# Design review: a minibinder for a Cytophagales NTR domain-containing protein

The target was an NTR domain-containing protein from Cytophagales.

Target sequence: MKHLLFIIPFLSFANQDFFCSCVYQKLDKHIKDTNAILIGDVISSKEVTGRMYIRYEYIVKVKHYYKARQVEKVVKVVSGAGGGDCGYPFRVGKRYIIFGSTSSLTKGSTLPANTFYTSICDATSPFDAEMQQKLDKRLVRKHP

Starting binder sequence: QVIIHASGGFLYVIFGGKRYAFPLYDKSKESFELLKEFKKKYKNNDDDDDDDDLFRFIRKQLDVRSKQLEAQ

Predicted structure:
Amino acid sequence: MKHLLFIIPFLSFANQDFFCSCVYQKLDKHIKDTNAILIGDVISSKEVTGRMYIRYEYIVKVKHYYKARQVEKVVKVVSGAGGGDCGYPFRVGKRYIIFGSTSSLTKGSTLPANTFYTSICDATSPFDAEMQQKLDKRLVRKHP
Amino acid sequence: QVIIHASGGFLYVIFGGKRYAFPLYDKSKESFELLKEFKKKYKNNDDDDDDDDLFRFIRKQLDVRSKQLEAQ
Repeated sequence: MKHLLFIIPFLSFANQDFFCSCVYQKLDKHIKDTNAILIGDVISSKEVTGRMYIRYEYIVKVKHYYKARQVEKVVKVVSGAGGGDCGYPFRVGKRYIIFGSTSSLTKGSTLPANTFYTSICDATSPFDAEMQQKLDKRLVRKHP
Repeated sequence: QVIIHASGGFLYVIFGGKRYAFPLYDKSKESFELLKEFKKKYKNNDDDDDDDDLFRFIRKQLDVRSKQLEAQ
């Protein structure tokens, strides 16, 4: 490794941080552009291995929505493994505010109606009463 | 435009042609203090909600990325 090329030490390894870049967007932009906004509790997680990638599928019990096509009591939230794929590391047993997309996993594909994709670059976050207040000012709660 | 990425144990915020660095390891408490100083410094175009949104997003990025590093 050390003799290959001095120009490529950044390519070589080791204590490589998980690299994910986000372009910041204001909350109102996230609200406008996001298909689903909900508060829910993560019930379980499952690692799913594909040919070229690993992702996580989370079962979320919805407390309420701020934005949704359909109001389901339970949804599936999909995210990457972390690092370069910007995966969101949900923890089972915790509550989150989730901004979810219906069309981001495969090109040209729409996720099932009760399945959403999210990342650390979305406005998704642990539950926070101040953020709930900001959403309450902008949107109406819808209970499943 | 504000760009946020992590590399070399730091969260970088690129804003106004400048690059600000926040440590992610064991110094997360210090990073939150640095974030408070950043917020004070950039309270120029004062829509408090807009500044608060950026501050919250950076804070979330610090929190989530530092936890990912701890899990390694």

All structures and binding changes described here were computational predictions, not experimental observations.

## The first strand and the second helix

The first mutant combined I4->A, Y25->L, L54->F and R65->K. In the binder's first strand, I4 had paired its backbone with target C22, while loop residue Y25 had no lasting contact. In the second helix, L54 had met target Y24, and R65 had reached target C20 and I120. The mutant was predicted to be strongly affinity-lowering, so the starting design remained the current lead. No reliable pose emerged, and no single substitution could be blamed.

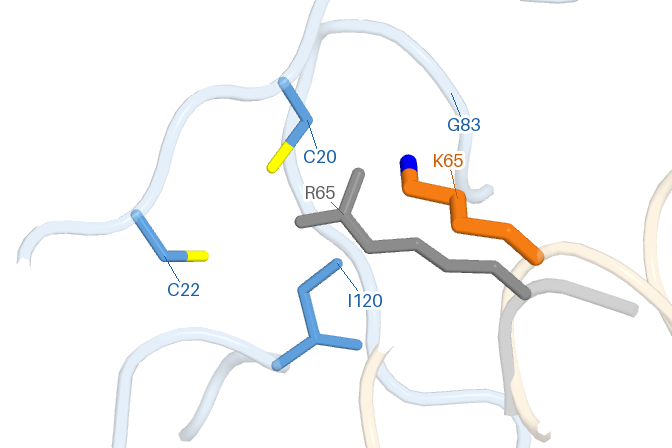
R65->K near target C20, C22 and I120, with the old side chain gray, the new one orange and target residues blue. The close-ups each come from a single predicted structure, whose polar contacts are dashed; the text counts only contacts that most of the models share.

Next came I4->V, D50->M, D53->S and Q68->M. Binder D50 and D53, in the second helix, had formed salt bridges with target K26 and K134, and Q68 had touched target G87 and P89. Against the current lead, this was predicted to be a poorer binder. V4 kept the backbone pairing, S53 hydrogen-bonded to target Y24, and M68 spread over target F18, G82, P89 and I120. These gains probably could not repay the lost salt bridges.

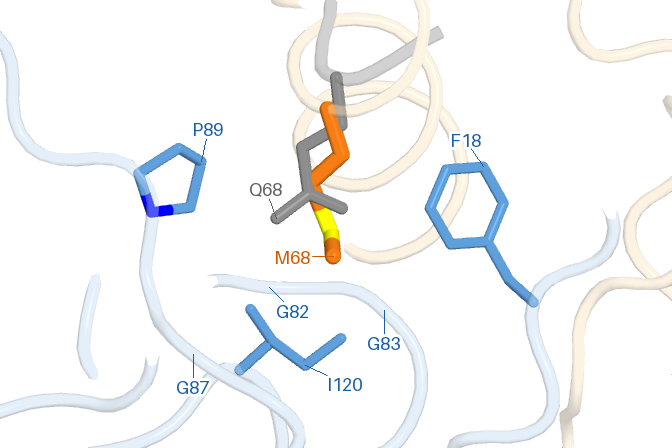
Q68->M beside target F18, G87, P89 and I120.

H5->F and D52->E altered a strand residue lying against target S21 and a helix residue bridging to target K134. The pair tended to leave predicted binding alone and was not adopted. F5 still rested on target S21, while E52 had no lasting partner, suggesting that this salt bridge was expendable.

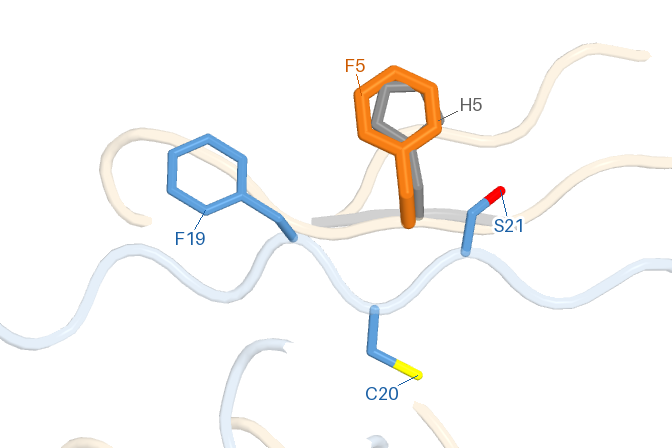
H5->F beside target F19, C20 and S21.

H5->F returned with V2->I and K67->E. Near the binder's N-terminus, V2 had lain against target Y24 and paired with its backbone; K67, late in the second helix, had no steady partner. This mutant was predicted to be affinity-enhancing and became the current lead. I2 and F5 kept the earlier contacts, and E67 gained a salt bridge to target R91. Placing an acid opposite that arginine was the likeliest cause, although the extra bulk of I2 may have contributed.

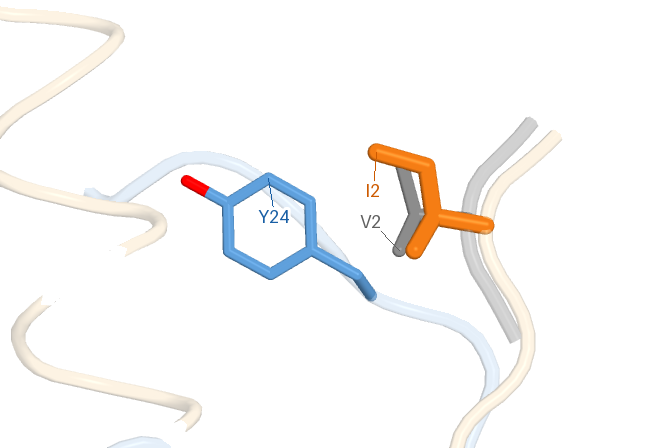
V2->I beside target Y24.

## The helix face along target Y24 and K134

D53->K, L54->M and R56->K changed closely spaced helix residues. Binder D53 had paired with target K134, L54 with target Y24, and R56 with the target acids D128 and E130. The result was predicted to be a far poorer binder than the current lead. It had no dependable pose, but a lysine facing target K134 would plausibly turn attraction into repulsion.

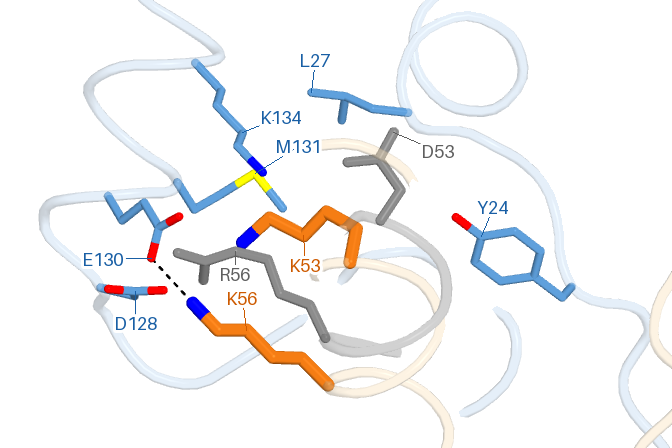
R56->K and D53->K near target D128, E130 and K134.

Another mutant carried S7->T, R56->Y, Q61->L and R65->F. Binder S7 had grazed target D17 and F19, R56 had held its salt bridges, and Q61 and R65 had hydrogen-bonded to the backbone of target I120 and C20, respectively. The set greatly worsened predicted binding. T7 and Y56 found hydrogen bonds to target D17 and S125, and F65 leaned on target F18 and I120, but L61 made little contact. The helix residues' original polar bonds were gone, as were the bridges from binder D49 and D52 to target K134, which probably outweighed the gains.

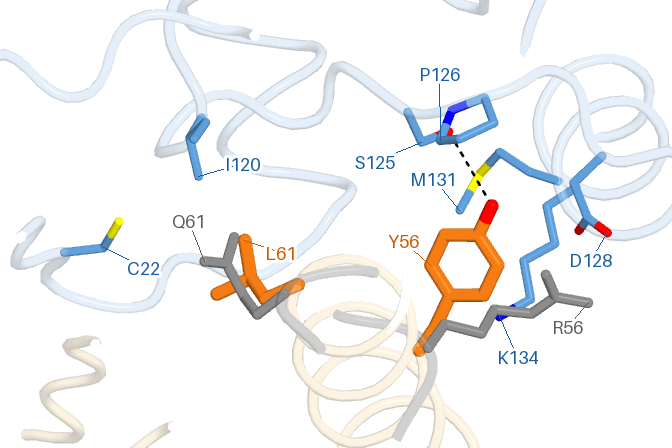
R56->Y and Q61->L near target I120, S125, D128 and M131.

F5->L and F57->L each removed an aromatic ring. Binder F5 had covered target S21, while F57, midway along the helix, had nestled against target C22, Y24 and C121. The mutant was predicted to be strongly affinity-lowering and gave no trustworthy pose. Since position 5 had already accommodated both histidine and phenylalanine, suspicion fell mainly on F57, whose space a leucine might fill poorly.

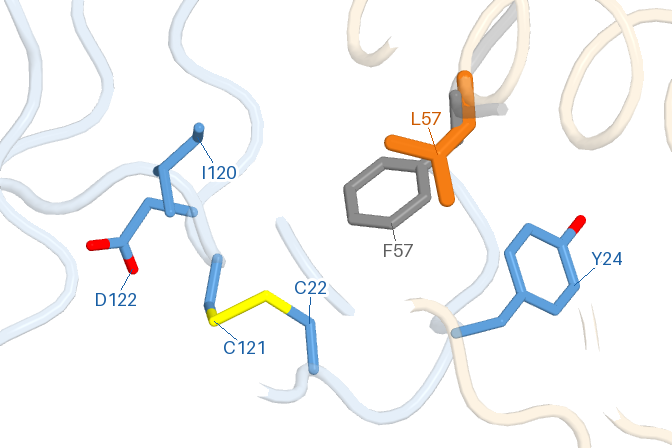
F57->L near target C22, Y24 and C121.

G8->L was then paired with L54->F. Binder G8, in the loop after the first strand, had no persistent contact in the current lead, and L54 had sat against target Y24. Predicted binding was far poorer, and no pose could be assigned with confidence. Either substitution could have been responsible: glycine permits turns that leucine resists, and phenylalanine might have crowded position 54.

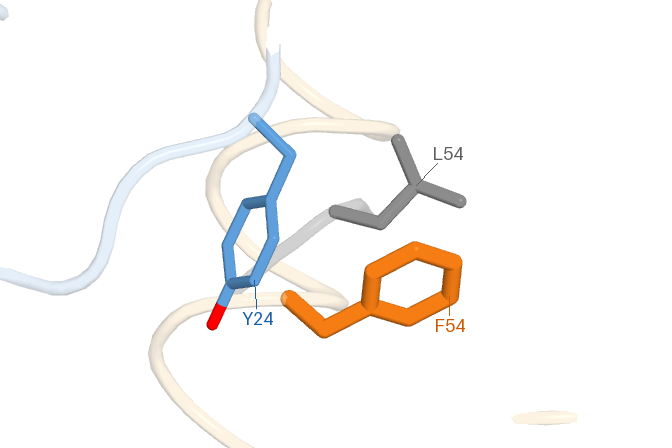
L54->F beside target Y24.

## The strand's end and the binder's body

A6->N, S7->Y and D52->M replaced strand residues that had only brushed the target's D17 to C20 stretch, plus an acid paired with target K134. They left predicted binding about the same and were not kept. N6 hydrogen-bonded to the backbone of target C20, Y7 made only glancing contact, and M52 hardly reached target K134. The bridge from binder D52 again seemed dispensable, though the new hydrogen bond might have offset its loss.

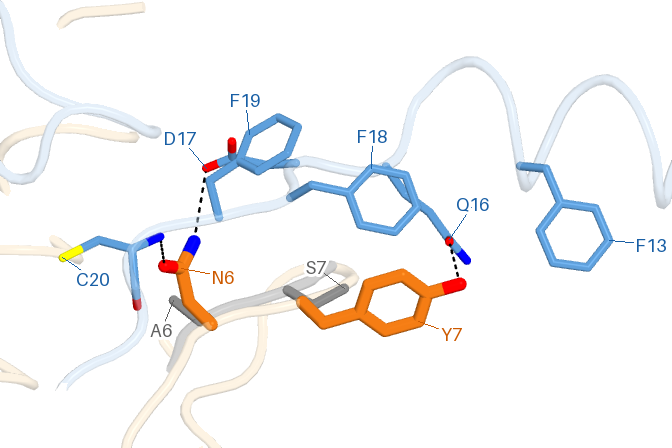
A6->N and S7->Y near target D17, F18, F19 and C20.

F15->V, in the binder's second strand, and K36->E, in its first helix, changed residues with no steady target contact. The mutant was predicted to be affinity-enhancing and became the current lead. Neither new residue engaged the target, so contacts did not explain the gain. An effect on the binder's fold or overall charge was possible.

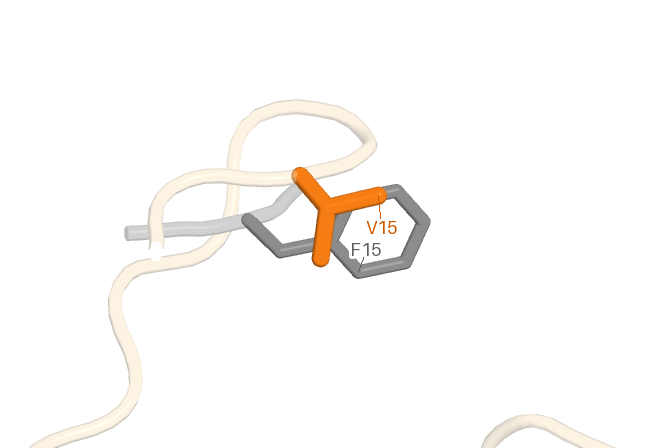
F15->V, with no target residue close enough to be drawn.

## The helix across target I120 to K134

The next mutant combined S7->A, D52->E, R56->H and R65->Q. Binder S7 had skimmed target D17, D52 had paired with target K134, R56 with target D128 and E130, and R65 with the backbone of target C20. It was predicted to be a poorer binder than the current lead. A7 and E52 made only light contact, Q65 rested on target I120, and H56 settled against target M131 without salt bridges. Shorter and mostly uncharged, histidine probably could not serve the target's acids as arginine had.

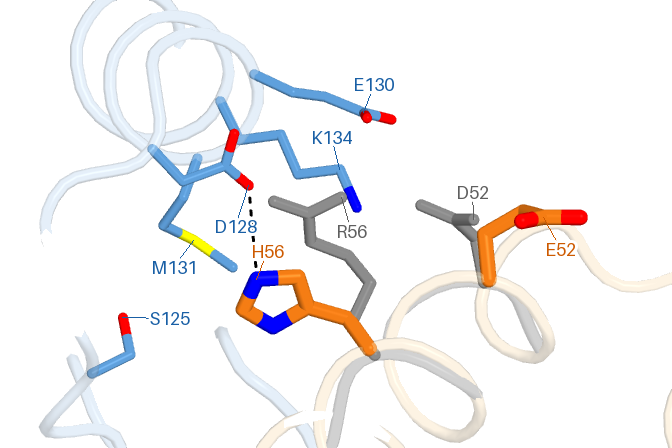
R56->H and D52->E near target D128, E130, M131 and K134.

F57->L, Q61->M, V64->A and E67->D ran along the helix. Binder F57 had touched target C22, Y24 and C121, Q61 had bonded to target I120, V64 had covered target P89 and I120, and E67 had bridged to target R91. Together they made predicted binding much worse. L57 lost target C121, M61 lay along target F19 to C22, A64 moved to target F19, and the shorter D67 lost the salt bridge. The changed partners suggested that the helix had slipped from its seat.

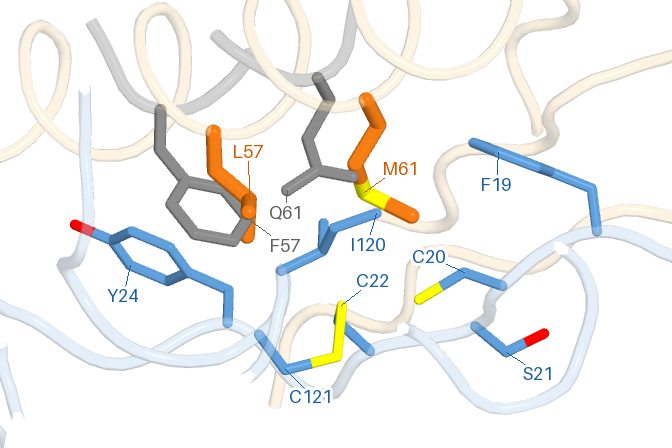
F57->L and Q61->M near target F19 to C22, Y24 and C121.

I2->Y, A21->M and D53->I followed. Binder I2 had met target Y24, A21 in the third strand had no regular partner, and D53 had paired with target K134. This mutant was predicted to be affinity-lowering. Y2 preserved the earlier contacts and M21 made none, while I53 touched target Y24, L27, M131 and K134. Binder D49 gained salt bridges to target K137 and R138, but Q68 let go of target G87 and P89. Hydrophobic contact at position 53 apparently did not replace its charge.

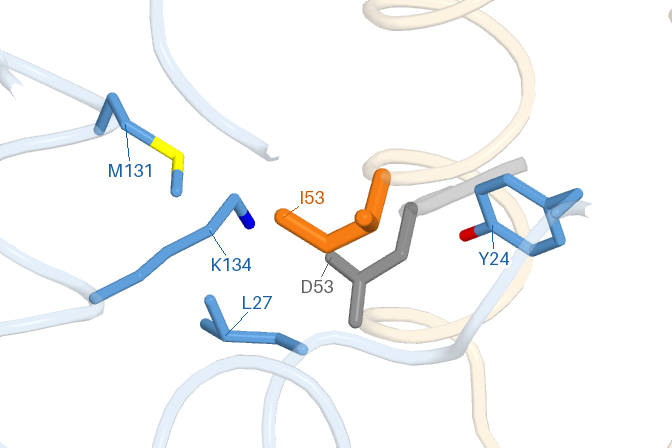
D53->I among target Y24, L27, M131 and K134.

F5->H and R56->S altered the ring lying on target F19 and S21 and the arginine bridging target D128 and E130. The mutant was predicted to bind more weakly than the current lead. H5 retained only target S21, and S56 reached nothing. Binder K60 turned to target D128 and lost its bond to target I120, while F57 lost target C121. Because exchanging histidine and phenylalanine had earlier mattered little, removing the arginine was the likelier cause.

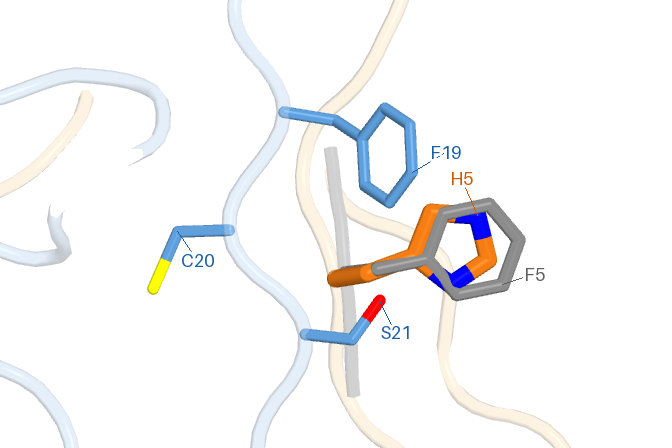
F5->H beside target F19, C20 and S21.

## The helix's far end and its central contacts

E30->V, D52->E, E67->I and Q68->K came next. Binder E30, in the first helix, had no stable contact; D52 and E67 had paired with target K134 and R91, and Q68 had met target G87 and P89. The combination sharply worsened predicted binding and yielded no credible pose. Removing the acid opposite target R91 while adding a positive charge next door was a plausible cause.

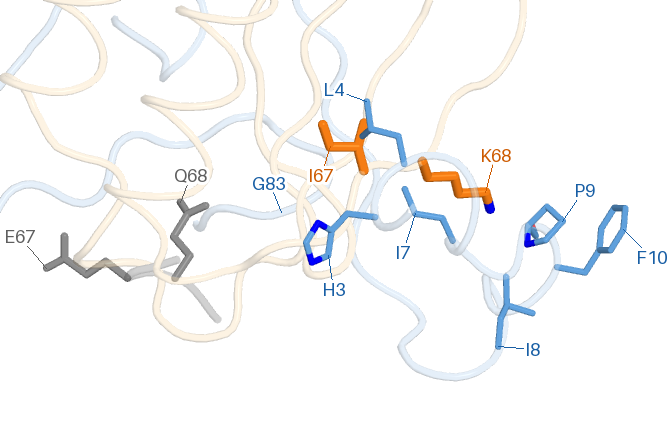
Q68->K and E67->I laid onto the earlier design's pose, with target residues including I7, I8, P9, F10 and G83.

I3->V, E30->I, F57->M and K60->R were tested together. Binder I3 had grazed target S21 and C22, E30 had no partner, and F57 had met target C22, Y24 and C121. K60 had hydrogen-bonded to the backbone of target I120, D122 and T124. The mutant was predicted to be affinity-lowering. V3 and I30 changed little, but M57 retained only target Y24, and R60 kept only the bond to target D122. Lysine's compact tip probably suited that cluster of backbone carbonyls better than arginine's flat head, and methionine seemed a poor stand-in for the ring.

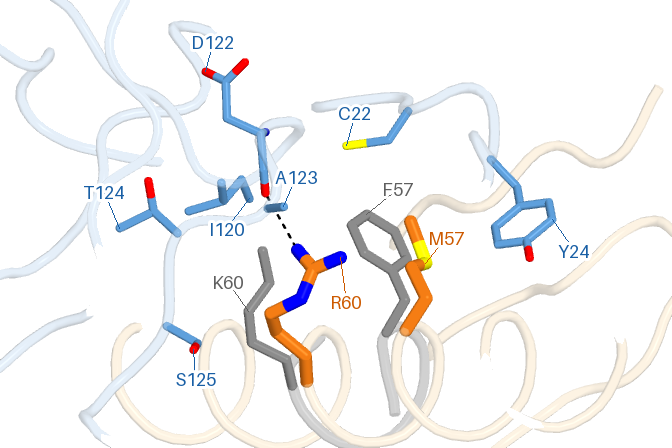
K60->R and F57->M near target Y24, I120, D122 and T124.

K27->D, K29->S and L34->K, in and just before the first helix, were combined with Q68->I. Only Q68 had steadily touched the target, at G87 and P89. This was predicted to be a better binder and became the current lead. I68 gave up the hydrogen bond to target G87 but stayed against target P89, and binder V64 added contact with target Y88. A snugger nonpolar fit may have helped, although the other substitutions, still without target contacts, could have acted through fold or charge.

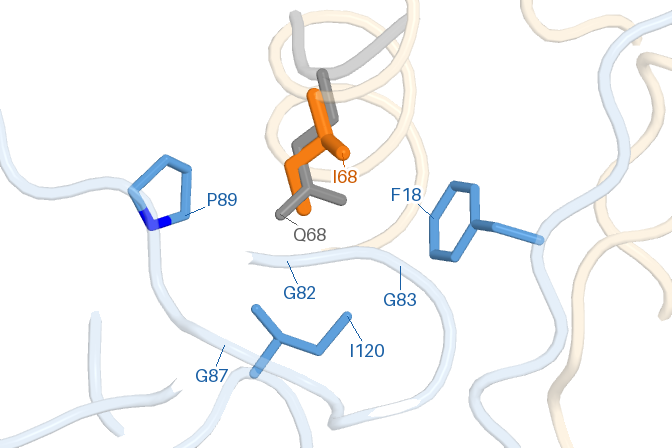
Q68->I near target F18, G87, P89 and I120.

D46->N and L62->I changed a loop and a helix residue without lasting contacts, while R65->Q replaced the residue touching target C20 and I120. The set left predicted binding essentially unchanged and was not carried forward. N46 and I62 found no partners, and Q65 merely brushed target I120. The arginine's hydrogen bond thus appeared optional, making position 65 a less likely culprit in the earlier losses.

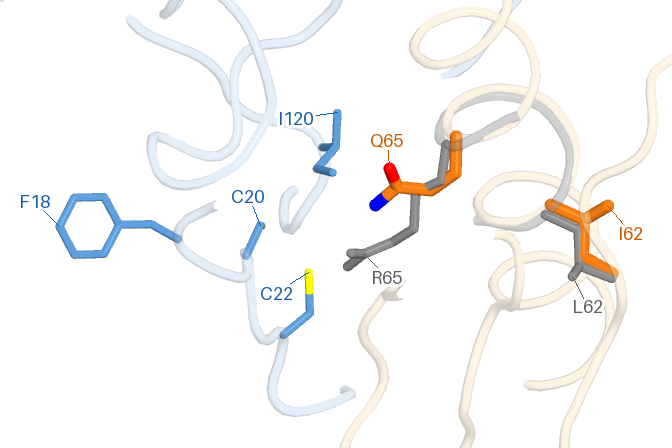
R65->Q and L62->I near target C20, C22 and I120.

L54->F, F57->W and E67->L altered the residues facing target Y24, C121 and R91. The mutant was predicted to be strongly affinity-lowering. F54 kept its contacts and W57 extended to target D122, but L67 lost the salt bridge. Binder K60, though unchanged, lost its backbone hydrogen bonds to the target, suggesting that the larger rings had pushed the helix out of position.

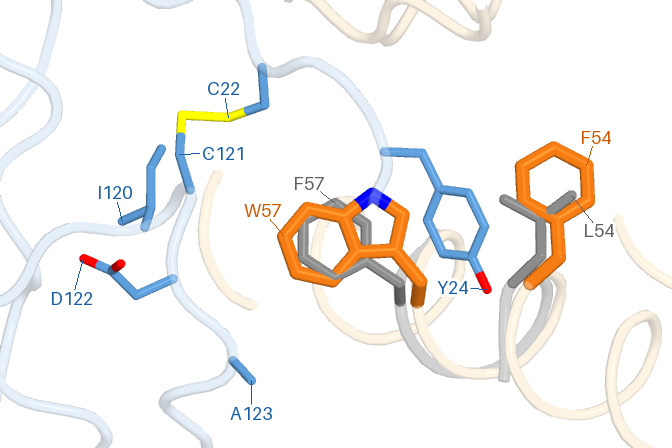
F57->W and L54->F near target Y24, C121 and D122.

## The whole interface

The best design carried V2->I, H5->F, F15->V, K27->D, K29->S, L34->K, K36->E, K67->E and Q68->I. It had a confidently modelled interface and was predicted to bind far better than the starting design.

Final binder sequence: QIIIFASGGFLYVIVGGKRYAFPLYDDSSESFEKLEEFKKKYKNNDDDDDDDDLFRFIRKQLDVRSEILEAQ

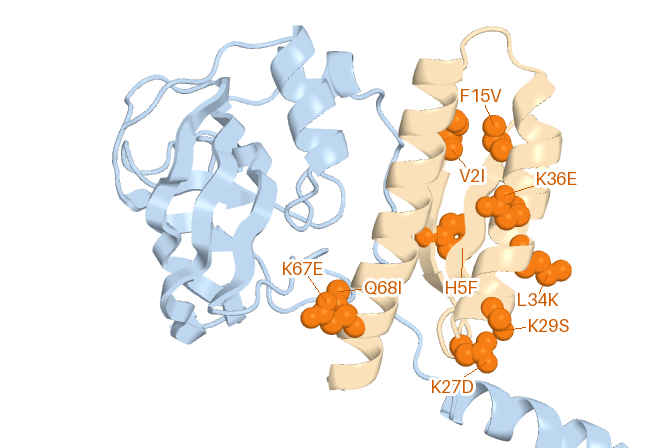
The final complex, with the target pale blue, the binder pale orange and side chains differing from the start as orange spheres.

The predictions favored a binder that paired its backbone with target Y24 and C22 through positions 2 and 4 and laid a helix alongside. That helix did best with leucine at 54 and phenylalanine at 57, against target Y24 and C121. It also favored lysine at 60 and glutamine at 61 for the backbone around target I120, and the branched V64 and I68 over target P89.

The preferred charges complemented the target's: binder D50 opposite target K26, D53 opposite target K134, R56 opposite target D128 and E130, and E67 opposite target R91. Binder positions 5, 6, 7, 52 and 65 looked more permissive, and substitutions away from the interface also improved predicted binding.

Substitutions always came in groups, so these preferences remained inferences. Even so, the predictions argued against resizing L54 or F57, replacing K60 with arginine, shortening E67, or trading the charges at 53, 56 and 67 for hydrophobic contact.